User: The target is a chromosomal replication initiator DnaA C-terminal domain-containing protein from the Sinorhizobium/Ensifer group.

Target: MVENSELARQTRHYLAVRERLARPGDAAGRSARIKELEGQLADLASDNEAKGRRIARLEADLADAGARLLAQARILLGGRDTGASNEDGGDRAPIEEIVAAVLEDFPGVSWDDIISVRRERRLVKPRHACMRAVYERRRDLSLAGIGRIFHRDHTTVLAVVNDGGAGSGTAS

Starting minibinder: SYEELIRQFERKIRQESRIIRENREMLREARRKGAPESEIRRYERILSNAERARAMAKILKAKAERLLRLANQ

Modelled complex:
């Protein structure tokens, strides 16, 4: 009696498990789950596309902001200094080029004359014109820097650039 | 790149700061000596332009720093 009862219980359990696995409702349940998962995949794909469009728009906005910054940078860095140089590390017209242009108005005066320590009267006006031109064109140079180029003290350079070309003999 | 622009703006700020310092000294000396008004106005114009350029360089540097941070996200 007890053995028959346990065997009968085990048999019912096995048959119940087997029947649940074979039920047609399980096939319909699997089909409904497949449809649900397909819907979830479609939603994720849609979200992924929307995020892709947003990323592309944000990247375009960043590129546009960068282009505007570069345009403002070019005005600040290039247009004020002459517009001659293209953002190549702050290069300016070579000092020798500036001086050569000035010396076209002073025949017989050379670059070597201008940078010499000599204090000849004939060199006063040419040297002062060169100092002013360098001051105007090379805003990256200090008065002391200009003074080193022309072997003059910065107060001499100051007097020259302040004098505005009046030709005072005191600055020589 | 934004890093290069930042370096260029920093260099510009230093250059304009030097111009401001030197021309403030020259203006102060010119006023003390009673220099002509035309000389005074020239220094004032140089200072106004240099201060404006330095201010713009600081603004553009800050913009470049923001864009660099956004690009690295």
């Amino acid at each position: 009696m007890v053995e028959n009862s346990e065997l009968a219980r085990q048999t019912r359990h096995y048959l119940a498990v087997r029947e649940r696995l074979a039920r047609p409702g399980d096939a319909a349940g699997r089909s409904a789950r497949i449809k649900e998962l397909e819907g979830q995949l479609a939603d994720l794909a849609s979200d992924n596309e929307a995020k892709g469009r947003r990323i592309a728009r944000l990247e375009a906005d960043l590129a546009d902001a960068g282009a505007r910054l570069l345009a403002q940078a070019r005005i600040l860095l290039g247009g004020r200094d002459t517009g001659a140089s293209n953002e190549d590390g702050g290069d300016r017209a070579p000092i020798e080029e500036i001086v050569a242009a000035v010396l076209e108005d002073f025949p017989g005066v050379s670059w070597d004359d201008i940078i010499s320590v000599r204090r000849e009267r004939r060199l006063v006006k040419p040297r002062h014109a060169c100092m002013r031109a360098v001051y105007e064109r090379r805003r990256d140079l200090s008065l002391a820097g200009i003074g080193r180029i022309f072997h003059r003290d910065h107060t001499t350079v100051l007097a020259v650039v302040n004098d505005g070309g009046a030709g005072s003999g005191t600055a020589s | 790149s934004y890093e290069e622009l930042i370096r260029q703006f920093e260099r510009k700020i230093r250059q304009e700061s030097r111009i401001i310092r030197e021309n403030r000294e020259m203006l102060r000396e010119a006023r003390r000596k009673g220099a002509p008004e035309s000389e005074i106005r020239r220094y004032e114009r140089i200072l106004s332009n240099a201060e404006r350029a330095r201010a713009m360089a600081k603004i553009l540097k800050a913009k470049a720093e923001r864009l660099l941070r956004l690009a690295n996200q």

All structures and binding outcomes here are computed predictions, not laboratory measurements.

Is a candidate with Q15E, R42H and K63Q expected to be affinity-enhancing or affinity-reducing?

Advisor: Expected to be enhancing. On the binder's second helix, Arg42 only grazes target Asn162, whereas His42 hydrogen-bonds to target Tyr135 and rests against Leu143. Binder Glu15 and Gln63 stay peripheral. The histidine plausibly helps, though the pose also shifts, bringing binder Asn23 and Met26 onto a target loop. This becomes the baseline.

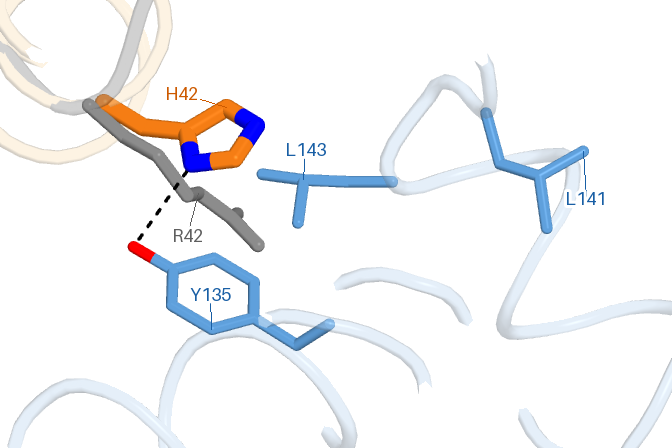
R42H near target Tyr135 and Leu143, old binder overlaid on the new pose, with the old side chain gray, the new orange and target residues blue. In every panel, a dashed line is a polar contact in that particular model; the text goes by what most predictions agree on, which may be fewer bonds.

User: Suppose Q8M, E16L and L60S were present. Would this binder become poorer?

Advisor: Yes, far poorer in the prediction, with no reliable placement. In the baseline, Gln8 touches target Leu77, Glu16 pairs with target Arg139, and Leu60 covers target Leu69, Gln72 and Leu76. Removing both a charge pair and hydrophobic bulk may explain it.

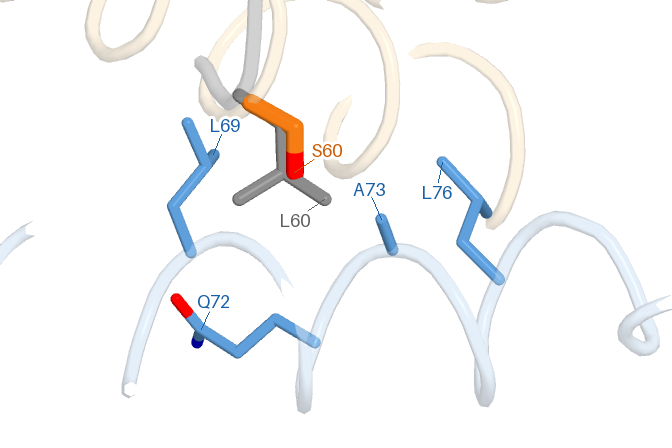
L60S overlaid on the baseline pose, near target Leu69, Gln72 and Leu76.

User: State whether E16R, I19T and M56R together are favourable or unfavourable for binding.

Advisor: Predicted to be strongly unfavourable. In the first helix, charge reversal at 16 removes the salt bridge to target Arg139, and Thr19 loses isoleucine's hold on target Arg139 and Asp140. Binder Arg56 gains a hydrogen bond to target Gln72 in the shifted pose, apparently too little compensation.

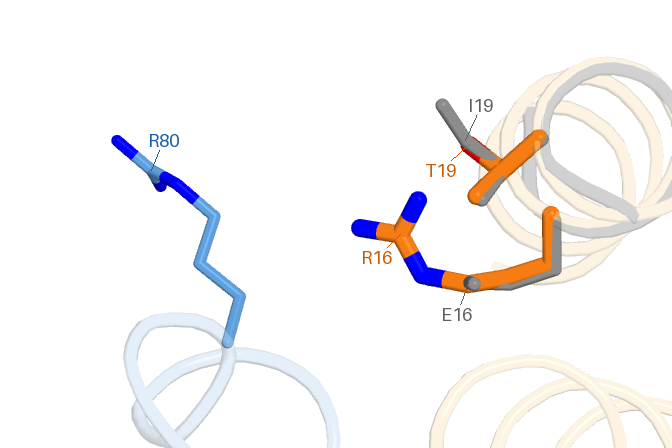
I19T and E16R with target Arg80, old binder overlaid on the new pose.

User: If M26D, S38Q and Y43T went in, would the complex be more or less stable?

Advisor: Much more stable, as modelled. Binder Met26 leans on target Leu141 and Ser142; Asp26 instead hydrogen-bonds to Ser142 and forms a salt bridge with target Arg148. The longer Gln38 reaches target Leu158 and hydrogen-bonds to Asn162, while Thr43 gives up tyrosine's bond to the target's Leu143 backbone. The pose shifts, and binder Glu16 trades target Arg139 for Arg92. Better polar pairing probably contributes, though no swap is isolated. All three join the baseline.

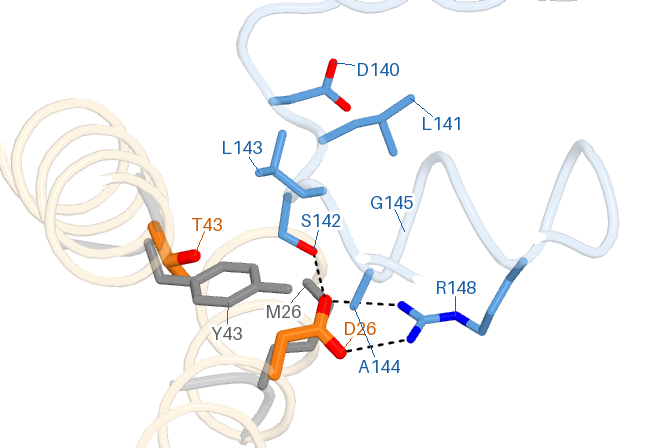
M26D and Y43T near target Ser142, Leu143 and Arg148.

User: Are E16F, I19V and E39S expected to enhance or reduce affinity?

Advisor: Expected to reduce it sharply, leaving the pose uncertain. The baseline's Glu16 pairs with target Arg92, Ile19 touches target Arg92 and Asp140, and Glu39 hydrogen-bonds to target His154. Phenylalanine cannot replace the charge, and serine may be too short.

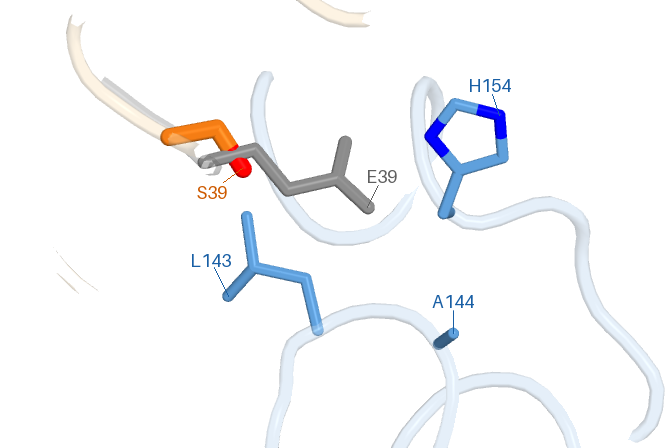
E39S overlaid on the baseline pose, near target Leu143 and His154.

User: Would N23T, D26Y and A53T make a poorer binder?

Advisor: Yes, a much poorer one is predicted. Binder Asn23's bond to the target's Asp140 backbone disappears, as do Asp26's links to target Ser142 and Arg148. In a shifted pose, Thr23 bonds to target His154 and Tyr26 to target Asn162, while position 53 stays marginal. The new contacts seem poor substitutes.

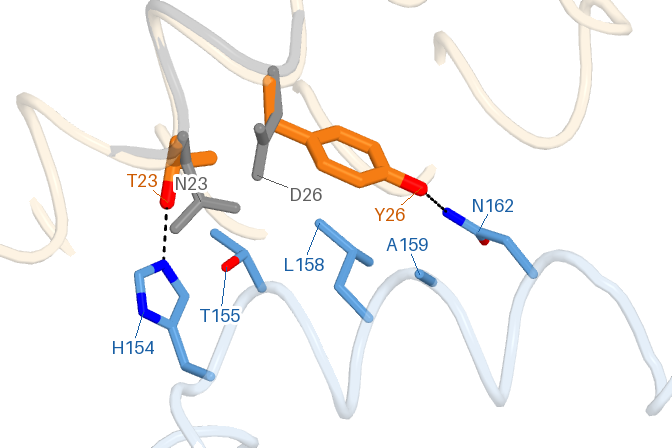
D26Y and N23T near target His154, Leu158 and Asn162, old binder overlaid on the new pose.

User: Is a candidate with I19K, L60N and Q63Y favourable or unfavourable?

Advisor: Computed to be very unfavourable. Binder Lys19 puts positive charge beside target Arg92, and polar Asn60 largely leaves the target's Leu69 and Leu76 patch. Repulsion and lost hydrophobic cover probably outweigh Tyr63's closer contact with target Leu69.

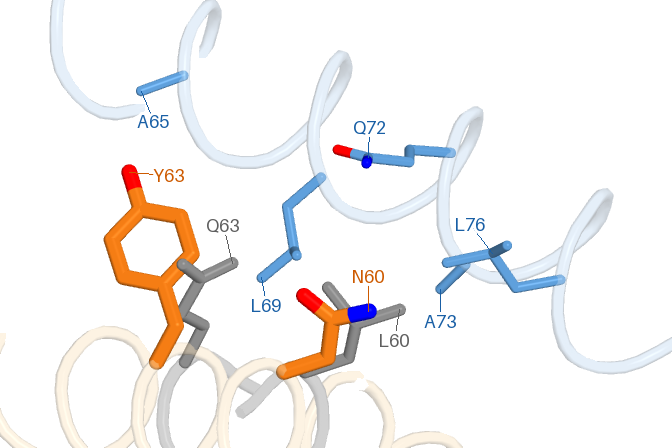
L60N and Q63Y near target Leu69, Gln72 and Leu76.

User: With E15D, I19V and L67R, would the complex be more or less stable?

Advisor: About equally stable, by prediction. The shorter Asp15 loses its salt bridge to target Arg92, while Val19 still touches target Asp140. Binder position 67 moves from target Ala65 and Leu69 to Gly66 and Leu62, bonding to the latter's backbone. These swaps are either tolerated or offsetting, and the baseline stays.

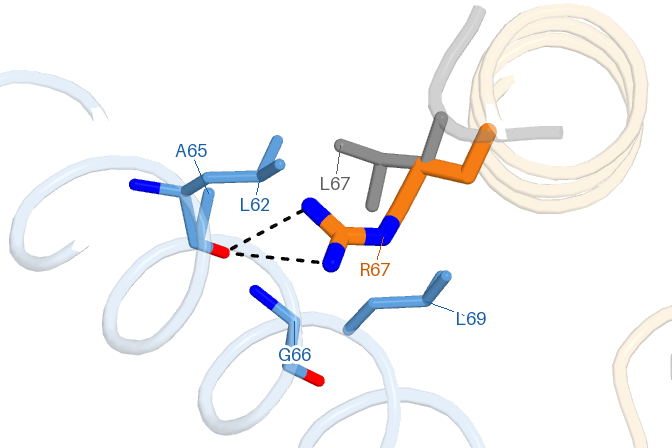
L67R near target Leu62, Ala65, Gly66 and Leu69.

User: Should E39S, I46E and A64V enhance or reduce affinity?

Advisor: A large reduction is expected, with no dependable pose. The binder again gives up Glu39, the partner of target His154. Ile46, which lies against target Asp140 and Leu141, becomes an acid that Asp140 could repel. Binder Ala64 has little contact to lose.

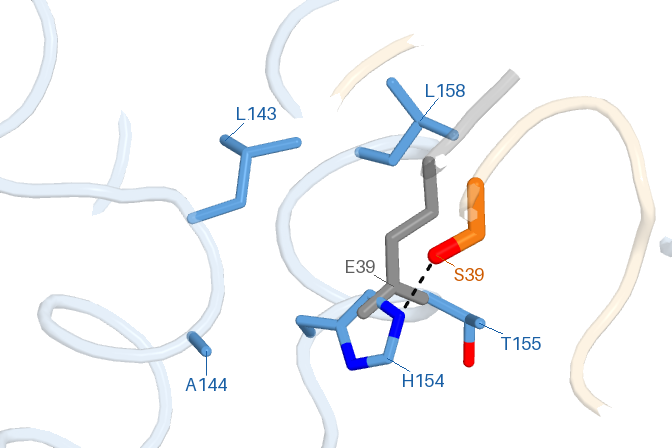
E39S near target Leu143, His154 and Leu158.

User: Suppose P36M, A53F and L70W were present. Would the binder be poorer?

Advisor: No, predicted to be about as good as before. Met36, in the binder's loop, keeps contact with target Leu158, as Trp70 does with target Leu62. Phe53 settles against target Leu76, which alanine only skims. The extra bulk brings no net gain and is not kept.

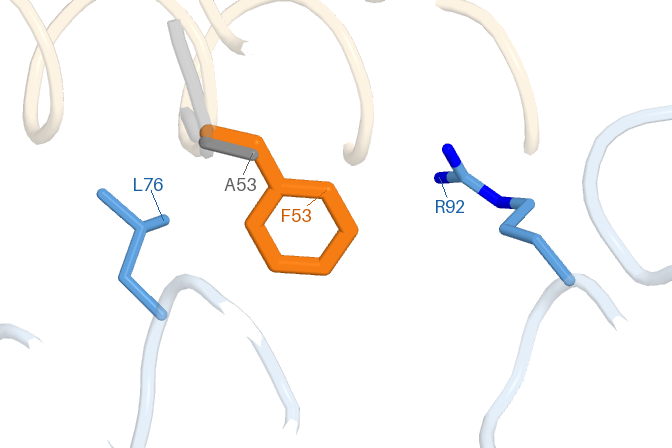
A53F near target Leu76 and Arg92.

User: State whether D26F, M56R and Q63K are favourable or unfavourable.

Advisor: Strongly unfavourable, as computed. Binder Phe26 touches target Ala144 and His154 but cannot reproduce aspartate's bonds to target Ser142 and Arg148. Binder Ile19 and Asn23 also release target Asp140. Contacts at binder positions 56 and 63 change little, so position 26 is the likeliest cause, though charge at 56 could contribute.

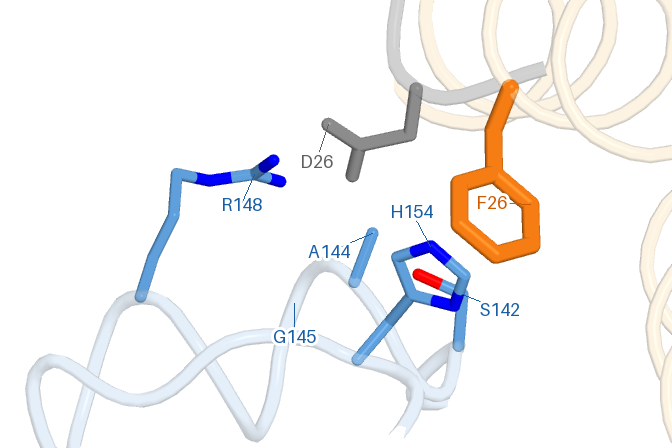
D26F near target Ser142, Ala144, Arg148 and His154.

User: If F9M, K12D and I19M went in, would the complex gain or lose stability?

Advisor: It is predicted to lose a great deal, and its arrangement is uncertain. The baseline's Phe9 spans target Leu69, Ala73, Leu76 and Leu77, with Lys12 lying along the last two. Flexible methionine and short, charged aspartate may cover them poorly. Replacing Ile19 could also disturb contact with target Arg92 and Asp140.

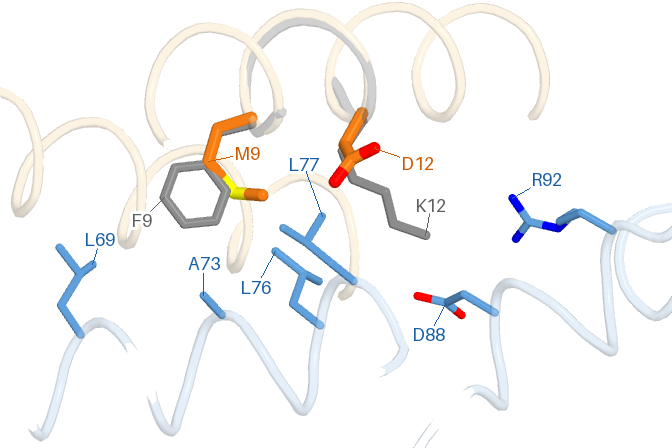
F9M and K12D overlaid on the baseline pose, near target Leu69, Leu76, Leu77 and Arg92.

User: Is a candidate with E4A, Q8A and Q63K expected to be enhancing or reducing?

Advisor: Expected to be neither. Binder position 4 has no lasting contact either way, Ala8 loses most of glutamine's contact with target Leu77, and position 63 remains at the fringe. These side chains appear to matter little. The baseline stays.

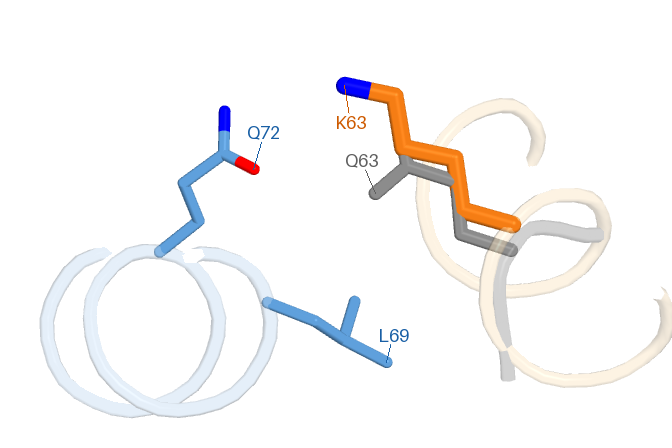
Q63K near target Leu69 and Gln72.

User: Would the binder become poorer with P36A, H42F and L67Y?

Advisor: Yes, poorer in the prediction. Binder Phe42 keeps histidine's contacts with target Tyr135, Ser142 and Leu143, but cannot make its hydrogen bond to the Leu141 backbone. Ala36 nearly loses target Leu158. Either loss could outweigh Tyr67's added contact with target Leu62.

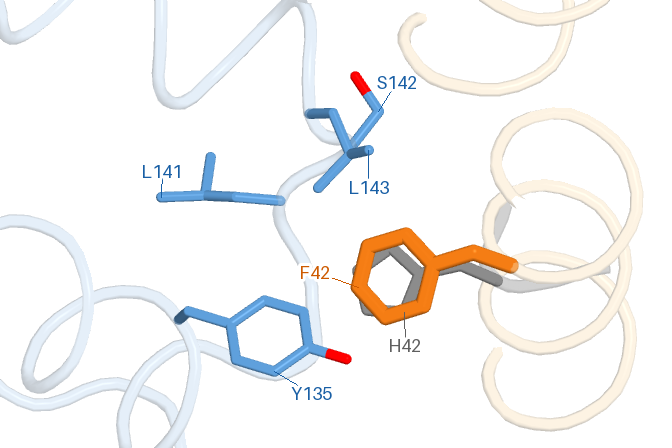
H42F near target Tyr135, Leu141, Ser142 and Leu143.

User: Are K12R, P36I and Q63L favourable or unfavourable for binding?

Advisor: Predicted to be highly unfavourable. Binder Arg12 trades lysine's packing against target Leu76 and Leu77 for a bond to Leu76's backbone, remaining near the positive target Arg92. Ile36 retains target Leu158, Leu63 meets target Leu69, and the pose shifts. The contacts don't fully explain so large a drop.

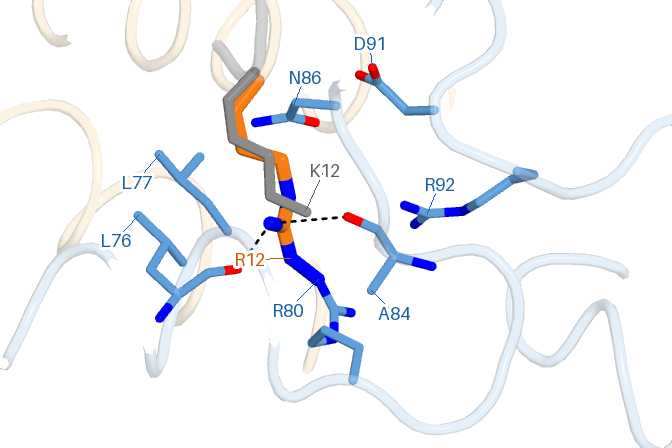
K12R near target Leu76, Leu77, Arg80 and Arg92.

User: With K12R, I46V and A64M, would the complex be more or less stable?

Advisor: Less stable, as modelled. Binder Arg12 makes the same trade, and the smaller Val46 loses target Leu141. Met64 gains target Leu69, while binder Tyr2, Leu5 and Phe9 lose it. Both candidates carrying K12R decline, suggesting that lysine fits better, though neither isolates it.

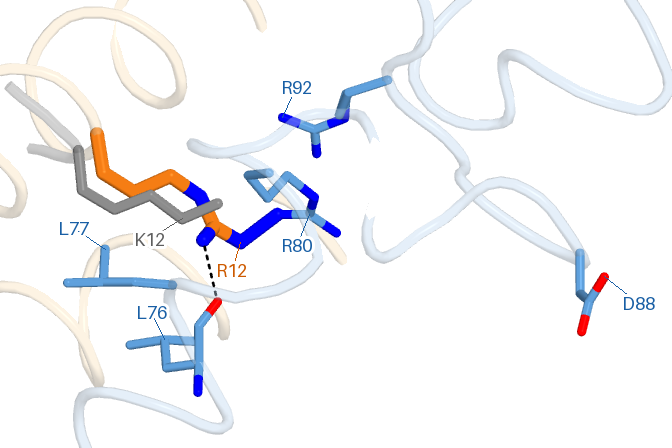
K12R near target Leu76, Leu77, Asp88 and Arg92.

User: Which design is best overall, and what does this target want?

Advisor: The best carries Q15E, M26D, S38Q, R42H, Y43T and K63Q, and is predicted to bind far better than the start.

Its sequence is: SYEELIRQFERKIREESRIIRENREDLREARRKGAPEQEIRHTERILSNAERARAMAKILKAQAERLLRLANQ

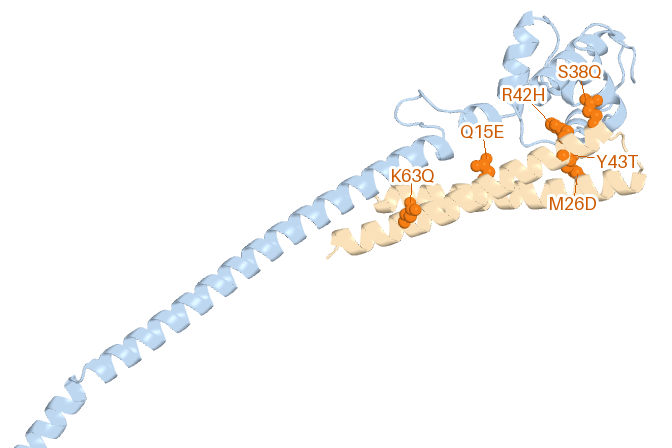
The final complex, target pale blue and binder pale orange, with side chains that differ from the start as orange spheres.

The predictions favour hydrophobic cover on the target's leucine-rich helix, supplied by binder Phe9, Met56, Leu60 and the aliphatic stem of Lys12. Around the target's Asp140 loop and its neighbours, they favour branched hydrophobic side chains at binder positions 19 and 46, with hydrogen bonds from binder Asn23, Gln38, Glu39 and His42. Acids suit binder positions 16 and 26, facing target Arg92 and Arg148 respectively. Binder positions 4, 8, 15, 53 and 70 look more forgiving.

Because the swaps come in groups, these preferences are inferences. The predictions argue against aromatics at binder position 26, small polar residues at 60, serine at 39, an acid at 46, positive charge at 16 or 19, and arginine or aspartate at 12.